# Antibody Fv variants against an Enterococcus FeS cluster biogenesis domain-containing protein

Target sequence: MKLTLTPEAIEKLQTKMQKGDYILLDYEDATGPFVDSAASCQLYPSFRFLFVPGDFDQEKLAVYDHVHETPLGKVYMKSRSEMLLDEDVRVVVEPVYHALQLRSDSGILANNIEVRRINPADYEGKTNTTPGTC

Starting Fv: VH: QVQLVQSGAEVKKPGASVKVSCKASGYTFTNSYIHWVRQAPGQGLEWMGYILPKSGDTKYAQNFQDRVTMTRDTSISTAYMELSRLRSDDTAVYYCARSGLRFTSHPQLDYWGQGTTVTVSS VL: DIVMSQSPSSLSASVGDRVTITCKSSQSLFNSNYMKNFLAWYQQKPGKSPKLLIYWASSRQSGVPDRFSGSGSGTDFTLTISSLQPEDFATYYCQQTYILITFGQGTKLEIK

The two are predicted to dock like this:
């Protein structure tokens, strides 16, 4: 898989990141350290960008096992989530609502991508345990 | 012309298993989810789970988790649902239905198979 | 699981009547990533597979007559048939796709 970002997507993402952040393109499949209970019970997982402070516990980030070089720096993904995408994927800003999308030659792959910077305090004491009850 | 064609009716005894097939045509099979929904006589619709043909990933309704297996064969655009340890209250019509993988295909069950009647009787 | 409750369980109406069916969910179906309520309506005629009428609470599926409309948000949803036709005799189901899938118990519409 090849991941590219448009200039507009880079600009939008830069407004949320801080120097030294890890950049994650996260598939919300109830795995990893950033599982919110309501999101883990959704029928169809969605994609989001997460900015994680560089001093975050790297063992918890091991699930993000694929890296893509981009003008923003390294973007990490779960390799399994790339199976759901196409060979050439672009991060774009759609012109009506200015929301981030993943696109390919096949069209829109993911819409309304959330961008969030992780506050480690919100995940203090949490572990990668069983999925939440629905 | 999207089409989902299911295998024929089945009669089974309690304790047996049944495997229902669902052959897709008119679209790219790996660009959608395939869901299984059943309907007992005179009853409403009950979702059993889905498979994503692209990856083989499944998600099952909790009350079927122990007994259902959903698989696919992408080379023949066919999804399968196998229900084991059958009981008389598993008598139902079993449907396959697709939903969109991508935003423009919307995520609802837009095309349904014709249904497969499974009768479980001693 | 999200519980879906339909009302009424059955009704009889005459051709030309305005018919309203309601659906309540045990929790909000609004998804803020999509800005949509994950609620659909299906029509099922005897001996046939269900047919999608309405998705995202208010969007009509292609080929569905404009006398069918959906409304509501959050937990309270309504299907309206503005002028009932003889071919509208069917059972109607609401469905959520917010947390897995559950259907309402159905509303059987009989034509007088």

The site on this Enterococcus FeS cluster biogenesis domain-containing protein has three parts. In the first, target L43 lies against HC W47, HC Y50, LC T97 and LC I101, while its loop neighbor Y44 packs against HC Y33, HC H35, HC Y50 and HC P107. The second runs from helical target residues R80, M83 and L84 to loop residue D86, and faces HC CDR2 and HC R102. The third, from target I108 to N112, meets HC CDR3 and LC CDR1.

HC and LC mark the binder's heavy and light chains, and residues without either label belong to the target. Numbering is sequential along each chain. All structures and outcomes here are computed predictions, with no experimental confirmation. Each mutant is built on and compared with the current lead, initially the starting Fv.

## HC R102K

HC R102, in CDR3, forms a salt bridge with target D86 and rests against L109. With lysine in its place, predicted binding is essentially unchanged, and arginine stays. Lysine keeps the salt bridge and lies against L84 and L85 in a shifted pose, suggesting that either positive side chain can pair with D86.

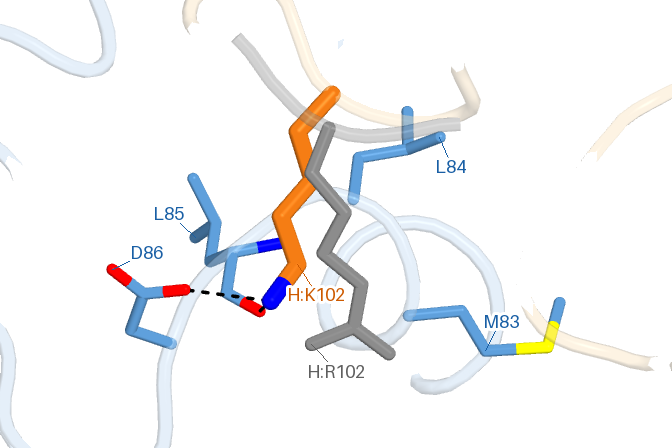
HC R102K near target M83, L84, L85 and D86 (blue), with the old side chain (gray) overlaid on the pose of the new one (orange). Each close-up shows one of several predicted models, with close polar atoms joined by dashes; a bond that most other predictions lack is treated as absent in the text.

## HC Y33K + HC S99Y + HC F103T

HC Y33 in CDR1 packs against target Y44, while in CDR3, HC S99 hydrogen-bonds to Y44 and HC F103 contacts I108 and N111. This mutant is a far poorer predicted binder and is set aside. No reliable pose emerges. Added charge and bulk around Y44 may be responsible, though the three effects cannot be separated.

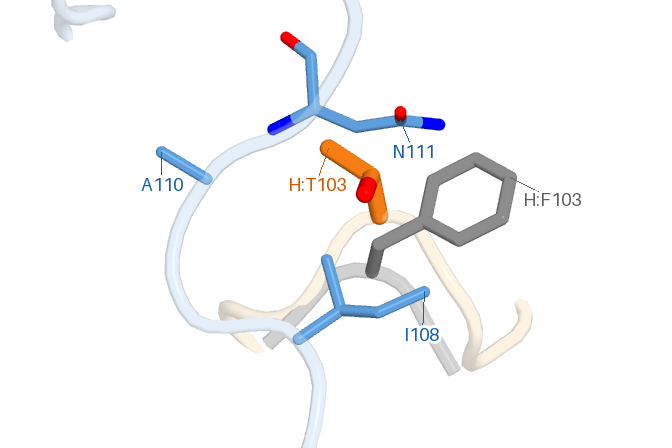
HC F103T laid onto the earlier pose, beside target I108, A110 and N111.

## HC T104P

HC T104, in CDR3, only grazes target I108. Proline here is expected to enhance affinity, and the mutant becomes the current lead. Proline makes just as little contact, but new hydrogen bonds join HC R102 to the L84 backbone and the HC H106 backbone to Y44, while HC K54 loses its links to L85 and D86. Proline may act indirectly, by restricting the loop to a favorable shape.

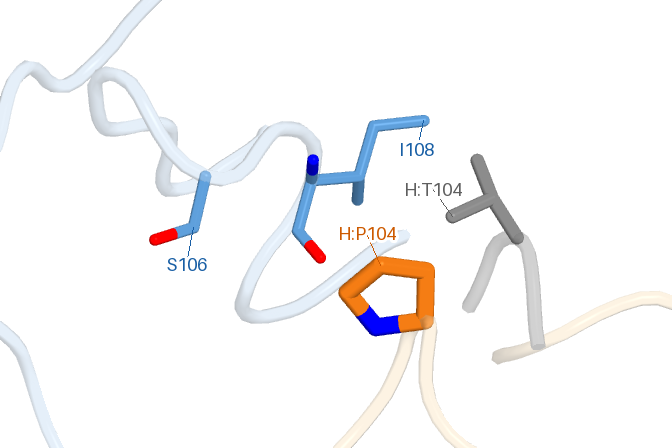
HC T104P beside target S106 and I108.

## LC T97D

LC T97, in CDR3, sits against target L43. Aspartate is predicted to destabilize the complex, so threonine is retained. The new side chain still contacts L43, and the likely cost is stripping water from a carboxylate beside a leucine that offers no compensating charge.

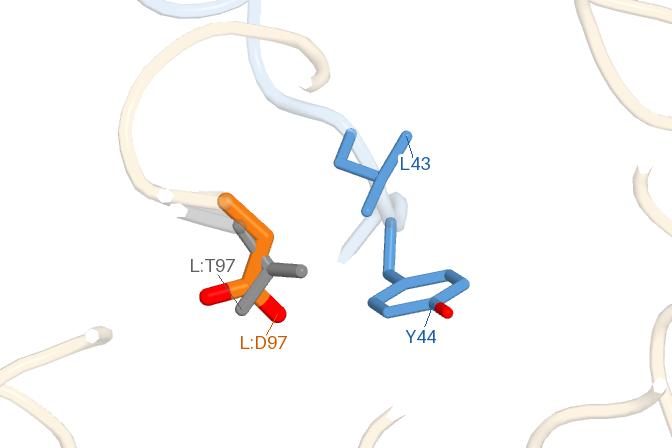
LC T97D near target L43 and Y44, with the old binder laid onto the new pose.

## HC F103Y + HC S105I + LC N33L

In the current lead, HC F103 touches target I108 and the HC S105 backbone hydrogen-bonds to Y44. LC N33, in CDR1, hydrogen-bonds with S46, N111 and N112. Predicted binding is reduced, and the mutations are dropped.

HC Y103 adds a hydrogen bond to N111, HC I105 packs against Y44, and LC L33 contacts N112. Lost hydrogen bonds to Y44 and S46 may outweigh the gains, but no single mutation can be blamed.

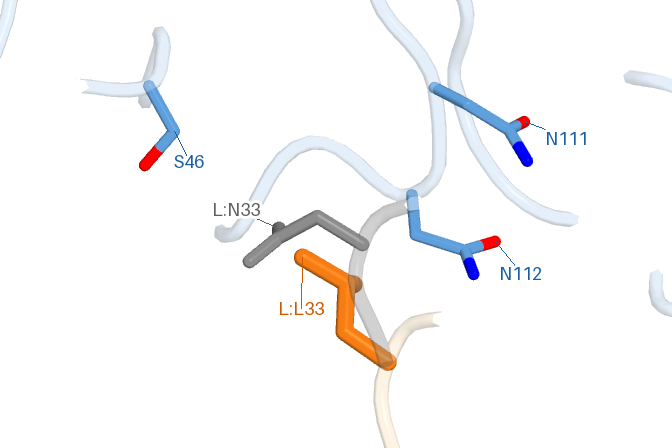
LC N33L with target S46, N111 and N112.

## HC R102P

HC R102 pairs with target D86, hydrogen-bonds to the L84 backbone and touches L109. Proline is predicted to be very harmful and is not kept. The mutant has no dependable pose. Unlike lysine, proline cannot form the salt bridge, and it may also distort CDR3.

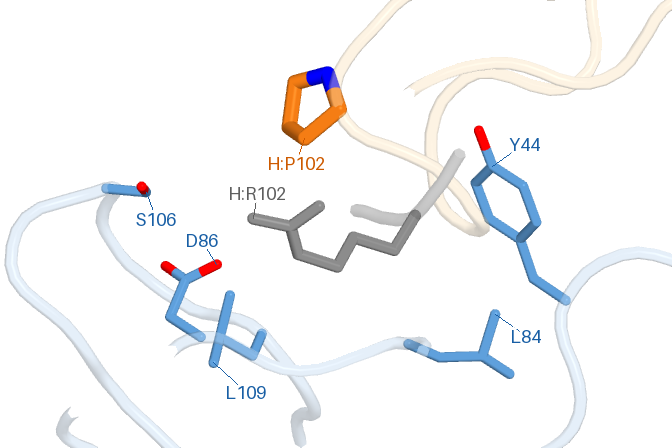
HC R102P laid onto the earlier pose, among target Y44, L84, D86 and L109.

## HC Y33E

HC Y33 makes only glancing contact with target L43 and Y44 in the current lead. Glutamate is expected to reduce affinity sharply, so tyrosine stays. No pose can be trusted, and such light contacts do not explain so large a loss. A charge may be poorly tolerated beside these target residues, or the ring may support neighboring binder side chains.

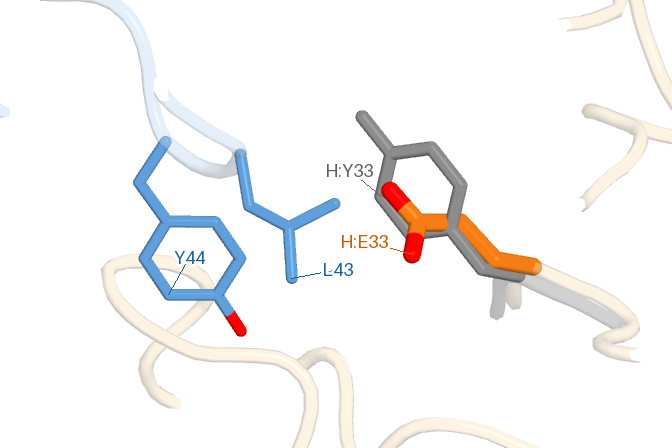
HC Y33E laid onto the earlier pose, next to target L43 and Y44.

## HC S55L

HC S55, in CDR2, contacts target M83. Leucine is predicted to stabilize the complex and joins HC T104P in the current lead. It packs against R80, M83 and L84, and its backbone hydrogen-bonds to R80. The larger nonpolar side chain probably covers a hydrophobic face of the helix that serine leaves exposed.

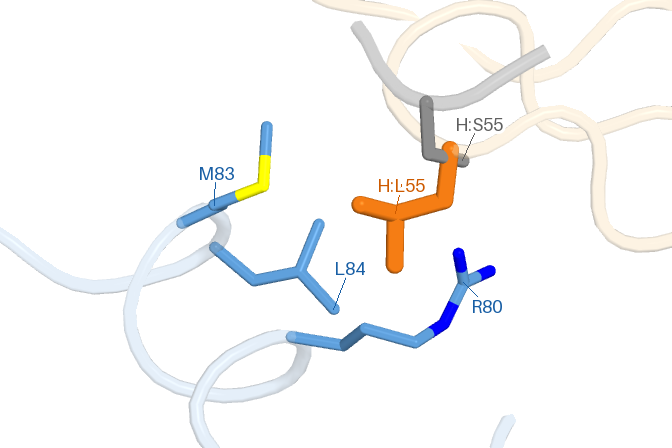
HC S55L with target R80, M83 and L84.

## LC N33Y + LC T97L + LC L100G

LC N33 now only brushes target N111 and N112. In CDR3, LC T97 contacts L43 and LC L100 shares a backbone hydrogen bond with C41. Together the mutations are predicted to be harmless but no help, and the current lead stands.

LC Y33 packs against S46, A110 and N111, LC L97 keeps the L43 contact, and LC G100 scarcely reaches the target. Gains and losses may cancel.

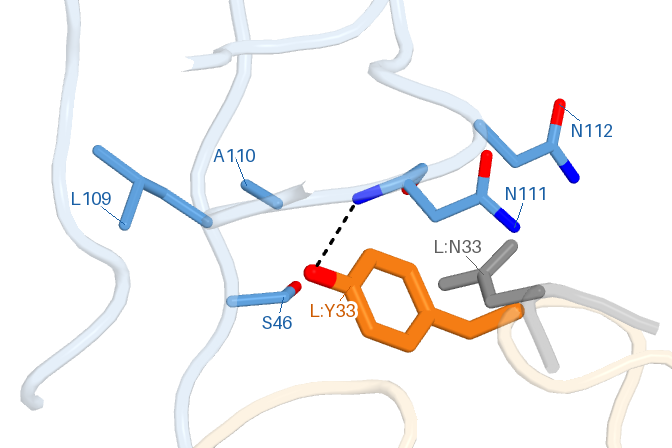
LC N33Y near target S46, A110, N111 and N112.

## HC H35K + HC K59S + HC G100W

HC H35, in CDR1, both packs against and hydrogen-bonds to target Y44, which HC G100 in CDR3 touches lightly. HC K59, in CDR2, hydrogen-bonds to the S40 and Q42 backbones. Predicted binding is greatly reduced, and the mutant is discarded. With no credible pose, the cause is uncertain, though lysine and tryptophan could disrupt the pocket around Y44.

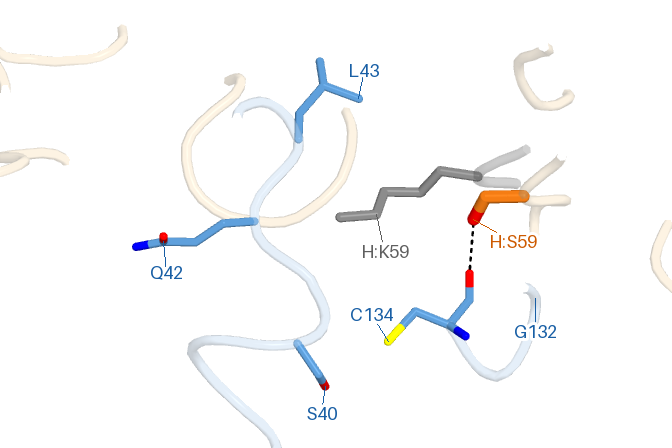
HC K59S near target S40, Q42 and L43.

## HC K59L + HC R102L + HC P107N

HC K59 bonds to the target backbone at S40 and Q42, HC R102 engages L84, D86 and L109, and HC P107 in CDR3 lies against Y44. The combination is predicted to destabilize the complex severely and is not adopted. Its placement on the target is unresolved. Loss of the D86 salt bridge would fit the HC R102P result, but either accompanying mutation could contribute.

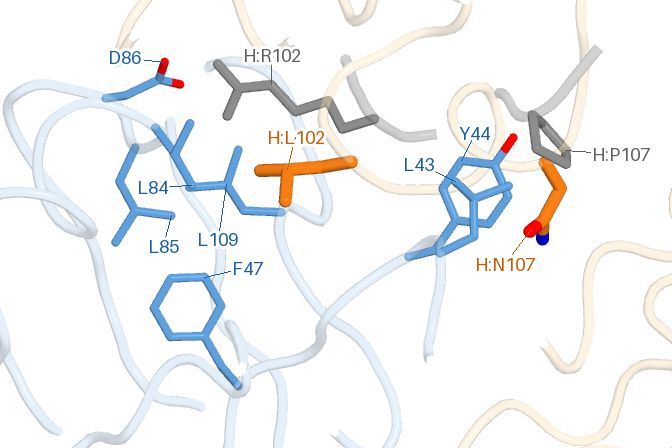
HC R102L + HC P107N with target L43, Y44, L84, D86 and L109.

## HC L55N

HC L55 spans target R80, M83 and L84. The asparagine mutant is a poorer predicted binder, so leucine remains. Asparagine preserves the backbone hydrogen bond to R80 but, like serine, packs only against M83. Since it is close to leucine in size, the comparison suggests that nonpolar surface is what matters here.

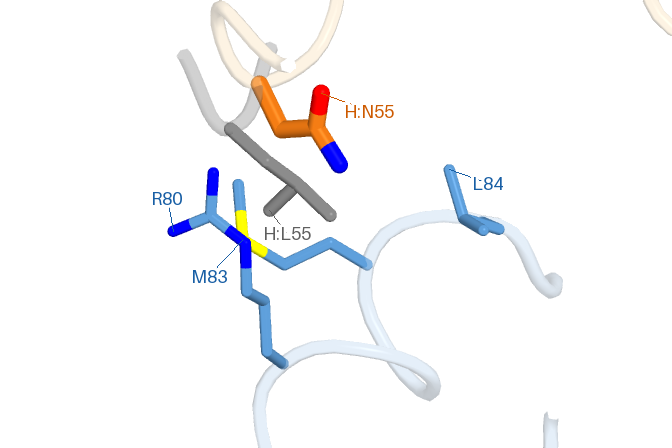
HC L55N beside target R80, M83 and L84.

## HC S99V + HC L101N + HC Q108R

Within CDR3, HC S99 hydrogen-bonds to target Y44, while HC L101 and HC Q108 have no consistent target contact. Predicted binding is improved, and all three mutations enter the current lead.

HC V99 only skims Y44, and the other two still make no lasting contact, so their own interactions do not explain the gain. Elsewhere, HC F103 gains packing against L84 and L85, and HC K59 against L43. The loop may settle differently, but the credit belongs to the set.

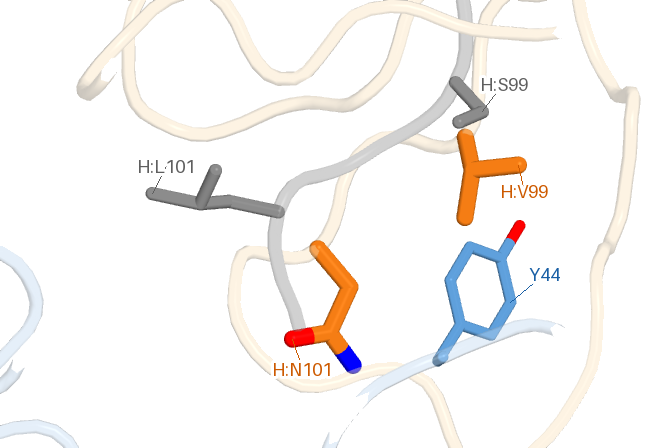
HC S99V + HC L101N with target Y44.

## LC N33Y

LC N33 hydrogen-bonds through its backbone to target N112. Tyrosine alone leaves predicted binding about the same and is not carried forward. The pose shifts, and the tyrosine hydrogen-bonds to E28, R48 and R116, while HC L55 and HC K59 lose their bonds to R80 and Q42, respectively. The shift seems to trade one set of contacts for another.

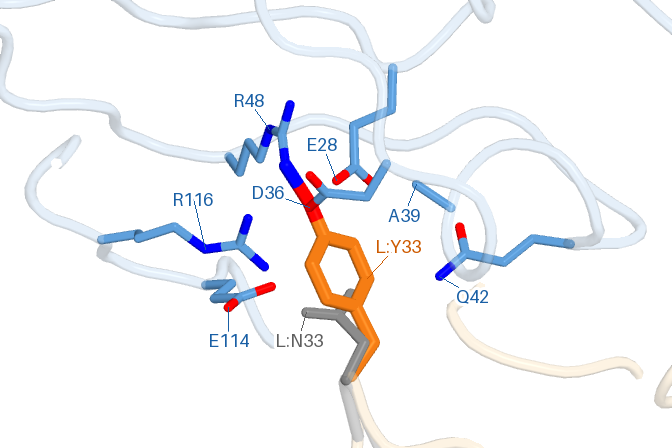
LC N33Y near target E28, R48, E114 and R116, with the old binder laid onto the new pose.

## HC K54R

HC K54, in CDR2, leans on target L84. Arginine is expected to have little effect on affinity, and lysine is kept. The new residue retains that packing and adds a hydrogen bond to the M83 backbone, which may do little more than replace a bond to water.

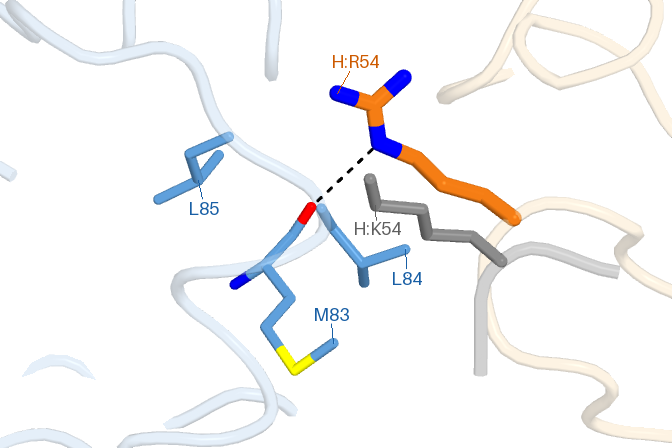
HC K54R beside target M83, L84 and L85.

## HC L52H

HC L52, in CDR2, also packs against target L84. Histidine is predicted to be neutral, leaving the current lead in place. It hardly reaches L84, and LC L100 loses its hold on C41, while HC R102 regains contact with L109. Other binder residues around L84 may make this position less critical.

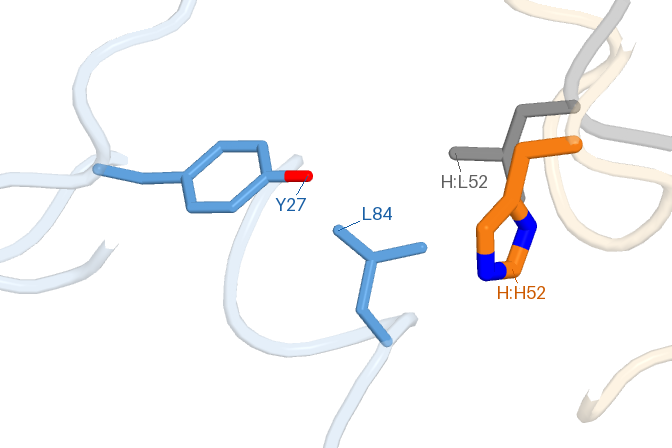
HC L52H with target Y27 and L84.

## HC K59W

HC K59 hydrogen-bonds to the backbone of target Q42 and rests on L43. Predicted binding is roughly unchanged with tryptophan, which is not adopted. It finds no stable contact, and the pose shifts so that HC F103 meets Y27 and S46. The lysine's contacts appear replaceable, perhaps because new packing compensates.

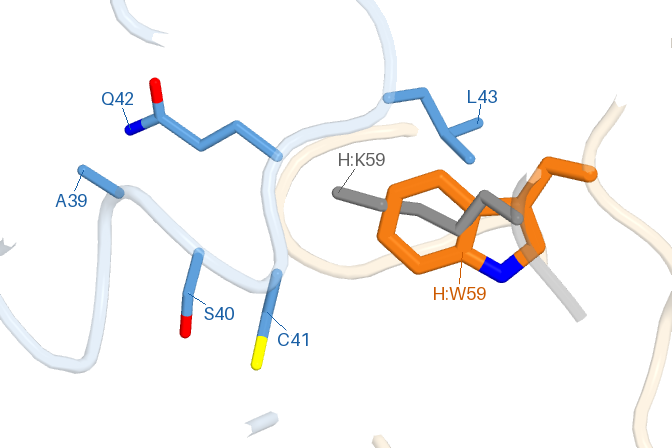
HC K59W near target S40, C41, Q42 and L43.

## The final design

The best design combines HC S55L + HC S99V + HC L101N + HC T104P + HC Q108R with the starting LC. It is a far better predicted binder than the starting Fv, although its interface is modelled with only moderate confidence.

Final Fv: VH: QVQLVQSGAEVKKPGASVKVSCKASGYTFTNSYIHWVRQAPGQGLEWMGYILPKLGDTKYAQNFQDRVTMTRDTSISTAYMELSRLRSDDTAVYYCARVGNRFPSHPRLDYWGQGTTVTVSS VL: DIVMSQSPSSLSASVGDRVTITCKSSQSLFNSNYMKNFLAWYQQKPGKSPKLLIYWASSRQSGVPDRFSGSGSGTDFTLTISSLQPEDFATYYCQQTYILITFGQGTKLEIK

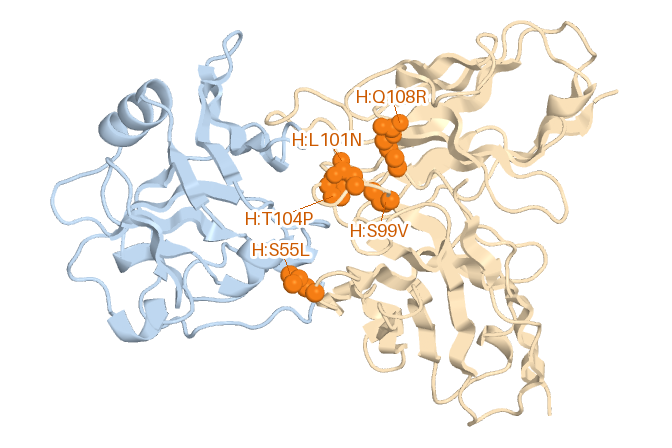
The final complex, with the target pale blue, the binder pale orange and side chains that differ from the start as orange spheres.

## What the predictions favor against this target

The predictions favor an uncharged, largely aromatic and aliphatic pocket around target L43 and Y44, built from HC Y33, HC H35, HC W47, HC Y50, HC P107, LC L100 and LC I101. The helix bearing M83 and L84 favors a nonpolar side chain at HC 55, where leucine outperforms serine and asparagine. Salt bridges flank this patch: HC D57 pairs with R80, and either arginine or lysine at HC 102 pairs with D86.

In HC CDR3, the predictions favor HC P104 and the set HC V99, HC N101 and HC R108, possibly for their effect on loop shape, with HC F103 lying against target F47, L84, L85 and L109. HC 52, HC 54, HC 59 and LC 33 each tolerate a substitution, but extra contacts there need not raise predicted affinity.

The changes to avoid are acidic residues at HC 33 or LC 97, polar residues at HC 55, and proline at HC 102. Other ways of removing the HC 102 charge, and lysines or bulky aromatics added around target Y44, also look risky, though that evidence comes only from combined mutations.